Edits to a nanobody against a streptococcal transporter protein

The starting design was a 119-residue nanobody set against a largely helical surface of a Streptococcus branched-chain amino acid ABC transporter substrate-binding protein, possibly a single domain of it. Every structure and binding outcome described here was computed, not measured.

Target sequence: MAVNDFNTIDAIGTNQEGDLTLLIADHLDWRDEKKHLLILQTKINRYLDFIQDEEYKEYFEGEFSQFIIDIHFQFGWSENCRKFLKQVVEITKPLNIIIRIETDV

Starting nanobody: QVQLVESGGGLVQAGGTLKLSCAASGSIIPIATLAWYRQAPGKQRELVASIYNEELIGYADSVKGRFTISKDNAENTLYLRMNSLKPEDTAVYYCKASWLLPTGYYSYWGQGTQVTVSS

The predicted pose of the binder on its target:
């Protein structure tokens, strides 16, 4: 499961604070930046649908007040990706969804 | 406001074919992530298929190879062609449009269309 599997959540669990944490495993390099950003946008949209439609309730009981989307970039992130994710942060803030970035490089 | 209206549901025997349509009242089909969901009695709603741009397509494992999602931007319509239908495909089928714009996240649901597959 990875960023180009558009319908899937790559990993999901709870953190020590009880927040629902969802992983995007981005294994793609940035040689085709335009396509990579399109894929990432589609994946994030799927995650927002999953959270807002409460699909996680099939797997987790209880109510969650905060959600974390943790994006792990295997090949770092480009300047345009950073700009895109700044917009996503502003969009997700009123939804109580935190975007976190991890990189291998 | 966007309205989504499903049609094409009905009663069909196992092994049969149906084609669902979802007509949109706005010009959202080219820009949205579009999806079909289904909800069987007593079960949670589940994602069946999704399409963004004509090339970013995904299916649930339970329908791969049997169902085909497509869209027609000119007709502002989303489709689901369902082949080799099984009794377990019996559900209300919903279309959904969502998109992520600089101004926010937007999401709209259709009202649903019933598909019943008899054995």
């Amino acid at each position: 499961m990875a960023v180009n599997d558009f319908n899937t959540i790559d990993a999901i669990g709870t953190n020590q604070e009880g927040d629902l944490t969802l992983l995007i495993a981005d294994h793609l390099d940035w040689r085709d930046e335009k396509k990579h950003l399109l894929i990432l946008q589609t994946k994030i949209n799927r995650y927002l649908d999953f959270i807002q439609d409460e699909e996680y309730k099939e797997y987790f009981e209880g109510e969650f007040s905060q959600f974390i989307i943790d994006i792990h970039f295997q090949f770092g992130w480009s300047e345009n990706c950073r700009k895109f994710l700044k917009q996503v942060v502003e969009i997700t803030k009123p939804l109580n969804i935190i975007i976190r970035i991890e990189t291998d490089v | 406001q966007v309205q989504l209206v499903e049609s094409g549901g009905g009663l069909v025997q196992a092994g049969g074919t149906l084609k669902l349509s979802c007509a949109a009242s706005g010009s959202i089909i080219p820009i949205a992530t579009l999806a079909w969901y289904r909800q069987a009695p007593g079960k949670q709603r589940e994602l069946v298929a999704s399409i963004y741009n004509e090339e970013l397509i995904g299916y649930a494992d339970s329908v791969k190879g049997r169902f085909t999602i497509s869209k027609d931007n000119a007709e502002n319509t989303l489709y689901l062609r369902m082949n080799s239908l099984k009794p377990e495909d019996t559900a209300v089928y919903y279309c959904k449009a969502s998109w992520l714009l600089p101004t926010g996240y937007y999401s709209y649901w259709g009202q649903g269309t019933q598909v019943t597959v008899s054995s």

Residues are numbered sequentially along each chain, not by an antibody scheme. The nanobody's CDR2 lay over target F6 and N7, in a loop, and helical L38, I39 and T42. In CDR3, K96 formed salt bridges with target D49 and D53, S98 hydrogen-bonded to N45 and D49, L100 rested on L48 and I91, and Y105 met L48, D49 and Q52. Framework residues Y37, Q44, L47 and W109 added contacts. All edits were to the nanobody, each made on the best design so far, called the reference.

The first variant combined S50G and S98D. S50 in CDR2 had hydrogen-bonded to target N7, and S98 to target N45 and D49. It scored far below the reference, and no reliable pose emerged. Glycine gives up the hydroxyl and aspartate would bring negative charge beside D49, so either could have been responsible.

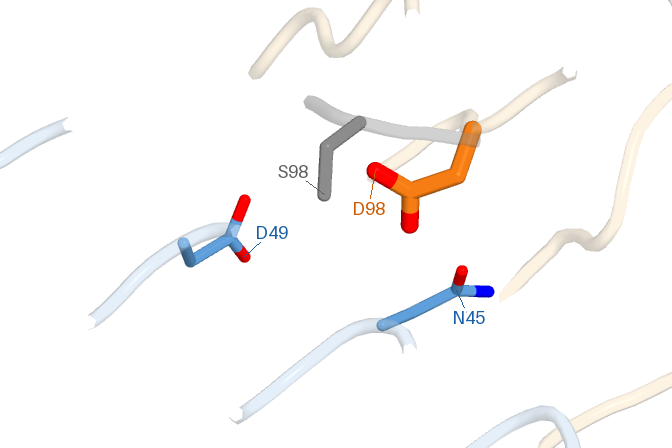
S98D with target N45 and D49; in the close-ups, old side chains are gray, new ones orange and target residues blue. Dashes in these pictures mark polar contacts in a single prediction; the discussion ignores those that don't recur across predictions.

S50H replaced the same CDR2 serine, together with L101I, at a CDR3 residue that grazed target I91. This variant was predicted to bind worse. H50 leaned on target F6 without bonding to N7, while I101 remained marginal. The backbone bond to N7 passed from nanobody G58 to Y59, and Y52 left target T42, suggesting that histidine's bulk had shifted CDR2.

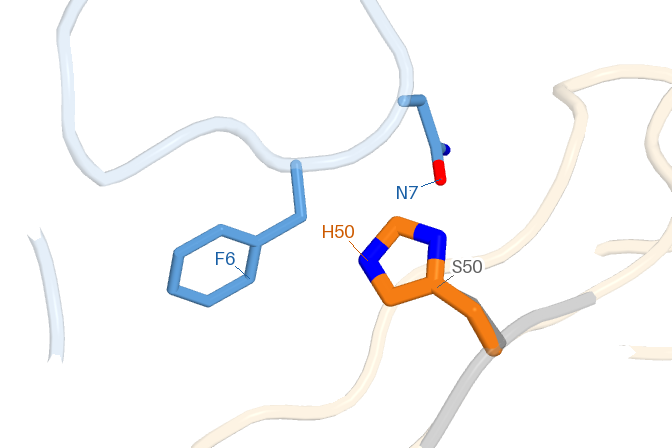
S50H with target F6 and N7.

L56I and Y59M both lay in CDR2, where L56 covered target F6, L38 and I39, and Y59 brushed N7. Predicted affinity was much lower, and the nanobody could not be placed with confidence. Isoleucine branches nearer the backbone and may have fitted the hydrophobic patch poorly, but the edits were not separated.

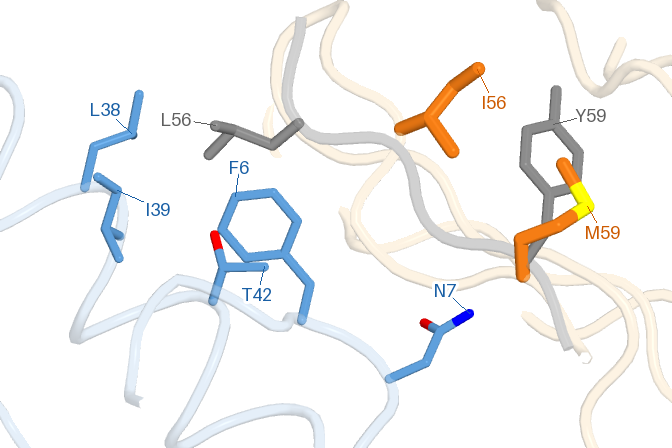
L56I and Y59M laid onto the earlier design's pose, with target F6, N7, L38, I39 and T42.

In CDR1, P30A changed a residue with no lasting target contact, and T33P one that just reached target N45. The modelled interaction got much weaker. Both positions stayed about as remote as before, and S98 even gained a backbone bond to N45. The contacts did not explain the loss; relocating a proline may have strained the loop.

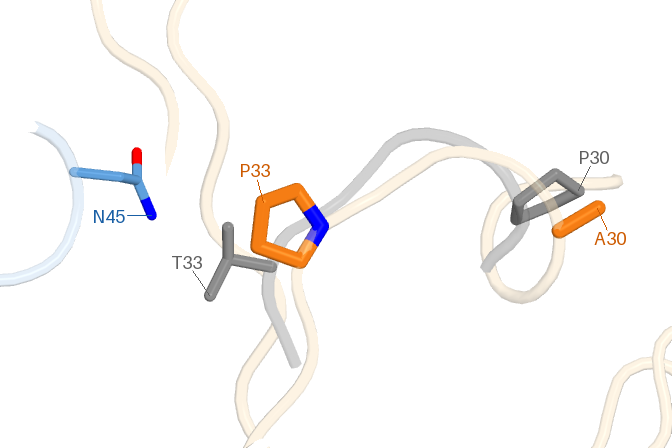
T33P and P30A with target N45.

S98Q alone replaced the serine bonded to target N45 and D49. It scored far below the reference and gave no dependable pose. Glutamine is neutral and can form hydrogen bonds, so its length was the likely difficulty.

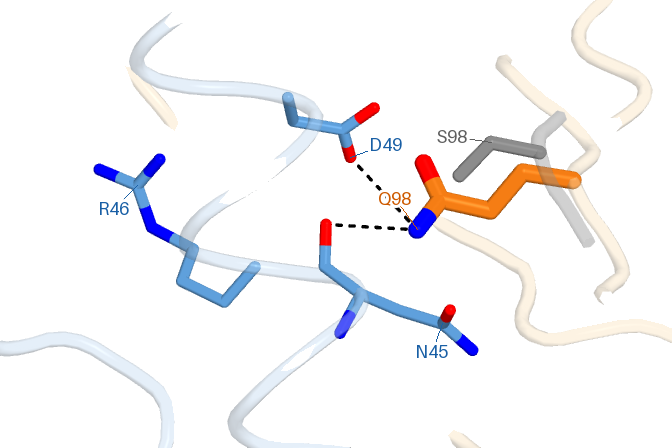
S98Q with target N45, R46 and D49.

T33D came with P102S in CDR3; the old residues made only glancing contact with target N45 and I91, respectively. The variant was predicted to bind far worse, with its placement unresolved. An aspartate near target D49 or a looser CDR3 could each account for that.

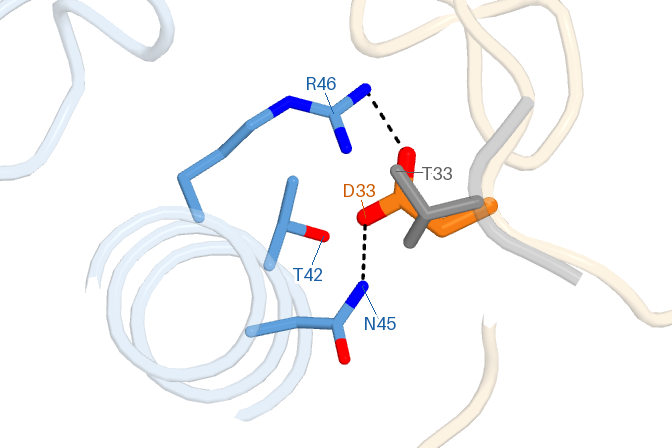
T33D with target T42, N45 and R46.

The next variant paired T33L, again at the threonine skimming target N45, with N53T, at a CDR2 residue skimming target L38. Predicted affinity was higher, and this became the reference. L33 settled against target N45 and R46, nanobody L100 gained target I44, and T53 stayed peripheral. Leucine plausibly filled space that threonine had left open, although N53T may have contributed.

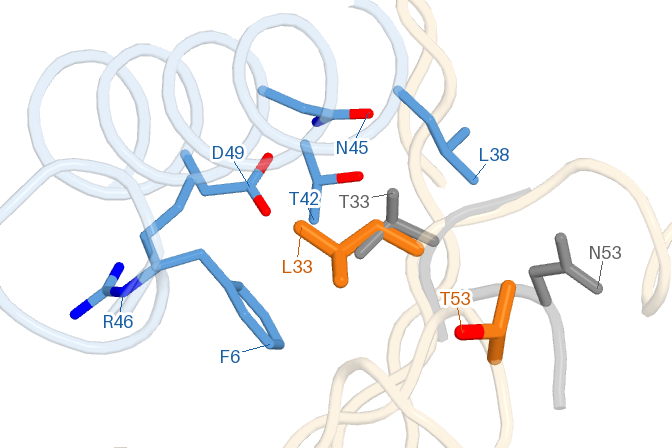
T33L and N53T with target F6, L38, T42, N45, R46 and D49.

G58P and S98R followed. G58 now lay only loosely against target F6 and N7, while S98 kept its bonds to N45 and D49. The variant scored far below the new reference, without a trustworthy pose. Arginine might have complemented D49 in charge but was probably too long, and proline could have distorted CDR2.

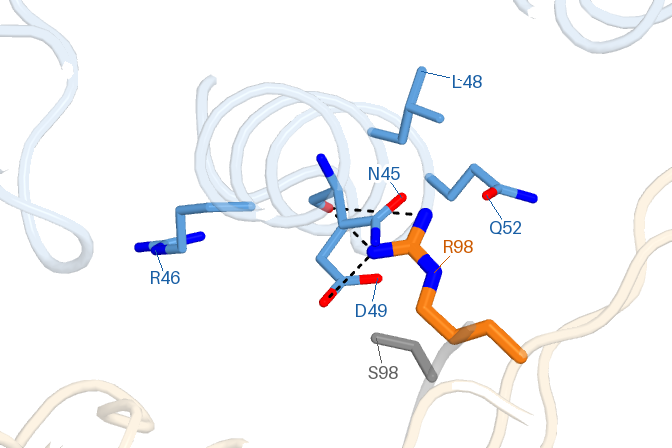
S98R with target N45, R46, L48, D49 and Q52.

L33P and L56I exchanged two leucines, the first lying on target N45 and R46, the second on F6 and L38. The modelled interaction became much weaker. I56 kept both partners, but P33 hardly reached N45; nanobody Q44 also lost target E58, and L100 lost I44. Lost packing at 33 was a plausible cause, though both edits had appeared in earlier low-scoring pairs and neither was tried alone.

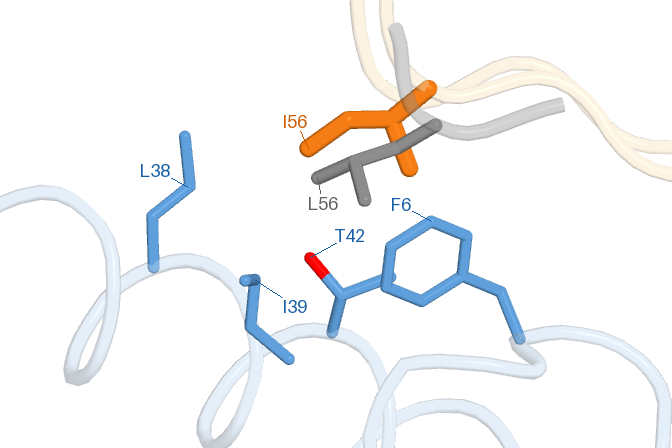
L56I with target F6, L38, I39 and T42.

L33T restored threonine in place of the leucine on target N45 and R46, while Y52L removed a CDR2 ring resting on target L38. This was predicted to bind worse. T33 and L52 made only faint contact with target N45 and T42, respectively, and L100 again left I44. That supported a role for leucine at 33 without isolating it.

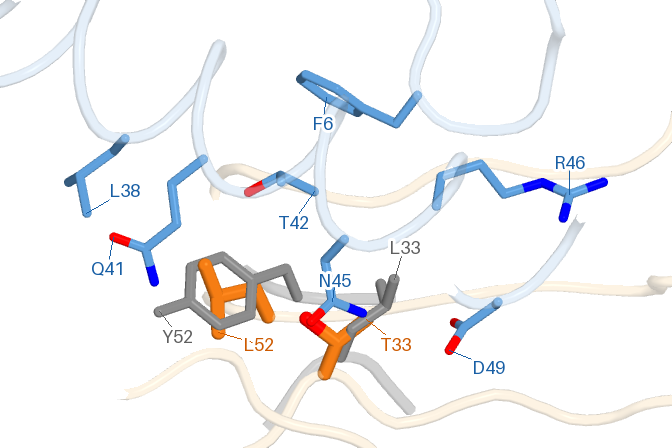
L33T and Y52L with target F6, L38, Q41, T42, N45, R46 and D49.

G58I put a branched side chain where glycine had sat lightly beside target F6 and N7. Predicted affinity was far lower. I58 pressed against both, but nanobody S50 lost its hydrogen bond to N7. The added bulk seems to have crowded the target loop.

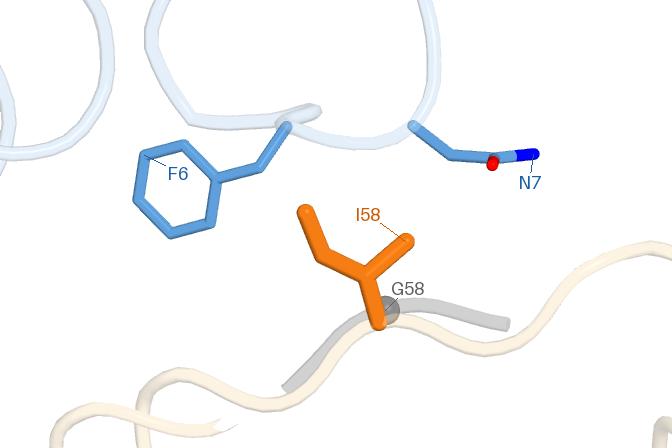
G58I with target F6 and N7.

S98E returned to the serine bridging target N45 and D49. It scored far below the reference, and no convincing complex was modelled. Repulsion from D49 may have contributed, but neutral glutamine had fared similarly, and the positive and shorter acidic replacements had too, in pairs. A snug site suited to a small hydroxyl best fitted all four.

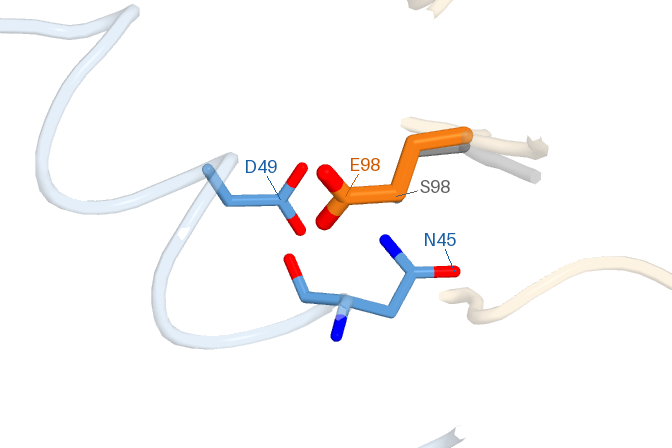
S98E laid onto the earlier design's pose, with target N45 and D49.

Y52K replaced the tyrosine resting on target L38. The variant was predicted to bind far better and became the reference. K52 lay against target T42, with no salt bridge. Its flexible chain may have fitted better than tyrosine or leucine, and its charge may have suited this acidic target, but the contacts alone did not explain so large a gain.

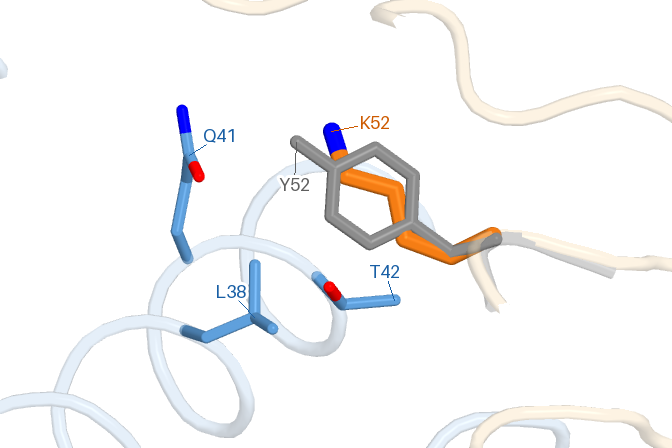
Y52K with target L38, Q41 and T42.

W99L and S107A changed CDR3, where W99 grazed target N45 and S107 had no persistent contact. The modelled interaction got stronger, and both edits were carried forward. Neither new residue engaged the target more closely, but neighbouring L100 now rested on target Q41. The effect was probably indirect, through the way the loop settled, and could not be assigned to either edit.

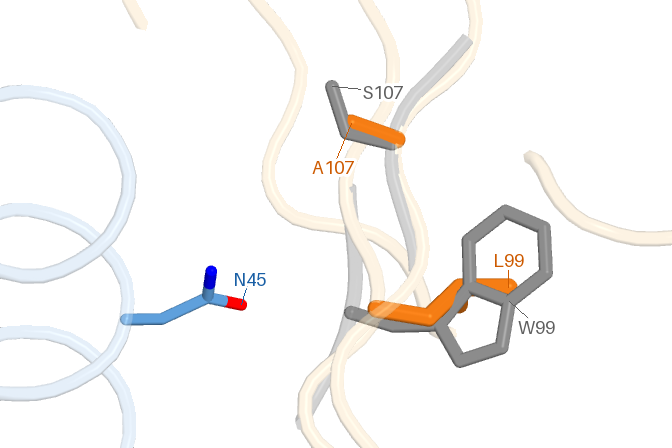
W99L and S107A with target N45.

L33G removed the side chain now lying on target F6, N45 and R46, and G58S added one beside F6 and N7. Predicted affinity was much lower. S58 touched both and hydrogen-bonded to N7, and nanobody L47 also gained N7. However, G33 scarcely met N45, S50 lost F6, and L100 lost its packing and backbone bond with target Q41. A cavity at 33, crowding at 58, or both probably outweighed the new bond.

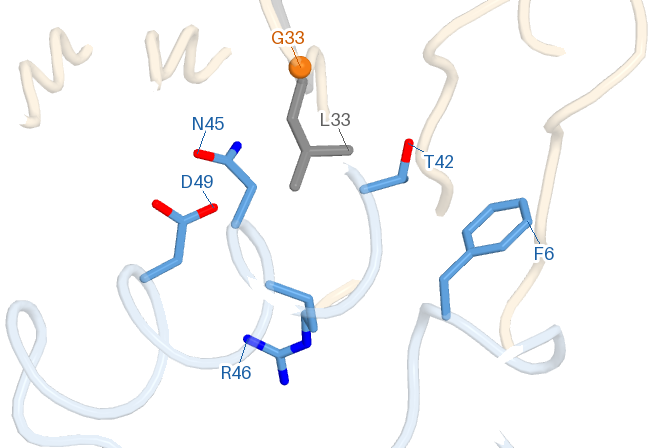
L33G with target F6, T42, N45, R46 and D49.

L33F enlarged that same leucine, and S50L replaced the serine that touched target F6 and bonded to N7. The variant scored below the reference. F33 spread across target T42, N45, R46 and D49, leaving F6, and L50 met F6 and N7 without the hydrogen bond. Nanobody Y59 gained a backbone bond to N7, but L100 lost packing against Q41 and N45. The larger side chains may have nudged CDR3 away.

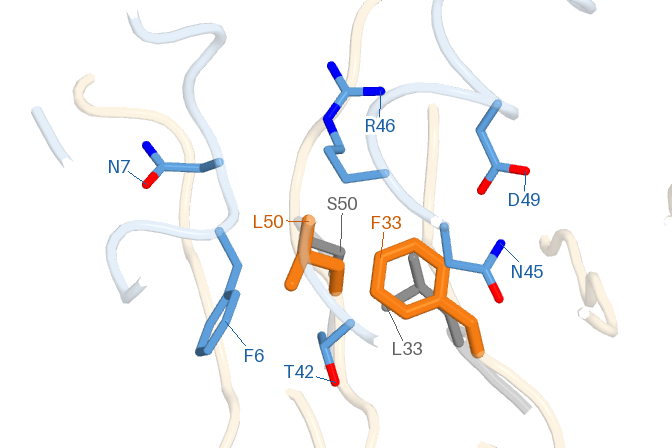
L33F and S50L with target F6, N7, T42, N45, R46 and D49.

The best design overall carried T33L, Y52K, N53T, W99L and S107A. It scored far above the start, and its interface was predicted with confidence.

Final nanobody: QVQLVESGGGLVQAGGTLKLSCAASGSIIPIALLAWYRQAPGKQRELVASIKTEELIGYADSVKGRFTISKDNAENTLYLRMNSLKPEDTAVYYCKASLLLPTGYYAYWGQGTQVTVSS

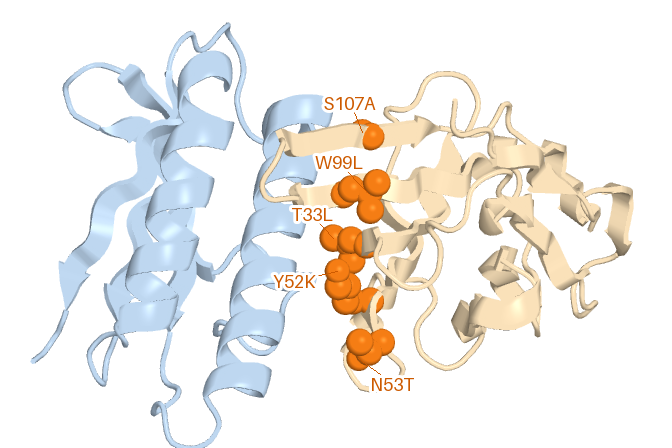
The whole final complex, with the target pale blue, the nanobody pale orange and side chains that differ from the start as orange spheres.

For this target, the predictions favor small residues at the tight spots: serine at nanobody 98 to bond with target N45 and D49, serine at 50 for N7, and glycine at 58 beside F6 and N7. They favor lysine at 52 against target T42, the only gain traced to a single edit, and, less certainly, leucines at 33, over F6, N45 and R46, and at 56, over F6, L38 and T42. Nanobody K96 against the acidic D49 and D53, L100 across Q41, I44, N45, L48 and I91, Y105 at L48, D49 and Q52, and Y37 at E55 also carried the modelled interface, though none was varied. The predictions argue against longer or charged residues at 98, bulk at 58, and probably bulk at 50 or proline, glycine or aspartate at 33. Extra contacts were poor compensation when they came with the loss of an established hydrogen bond or of L100's packing.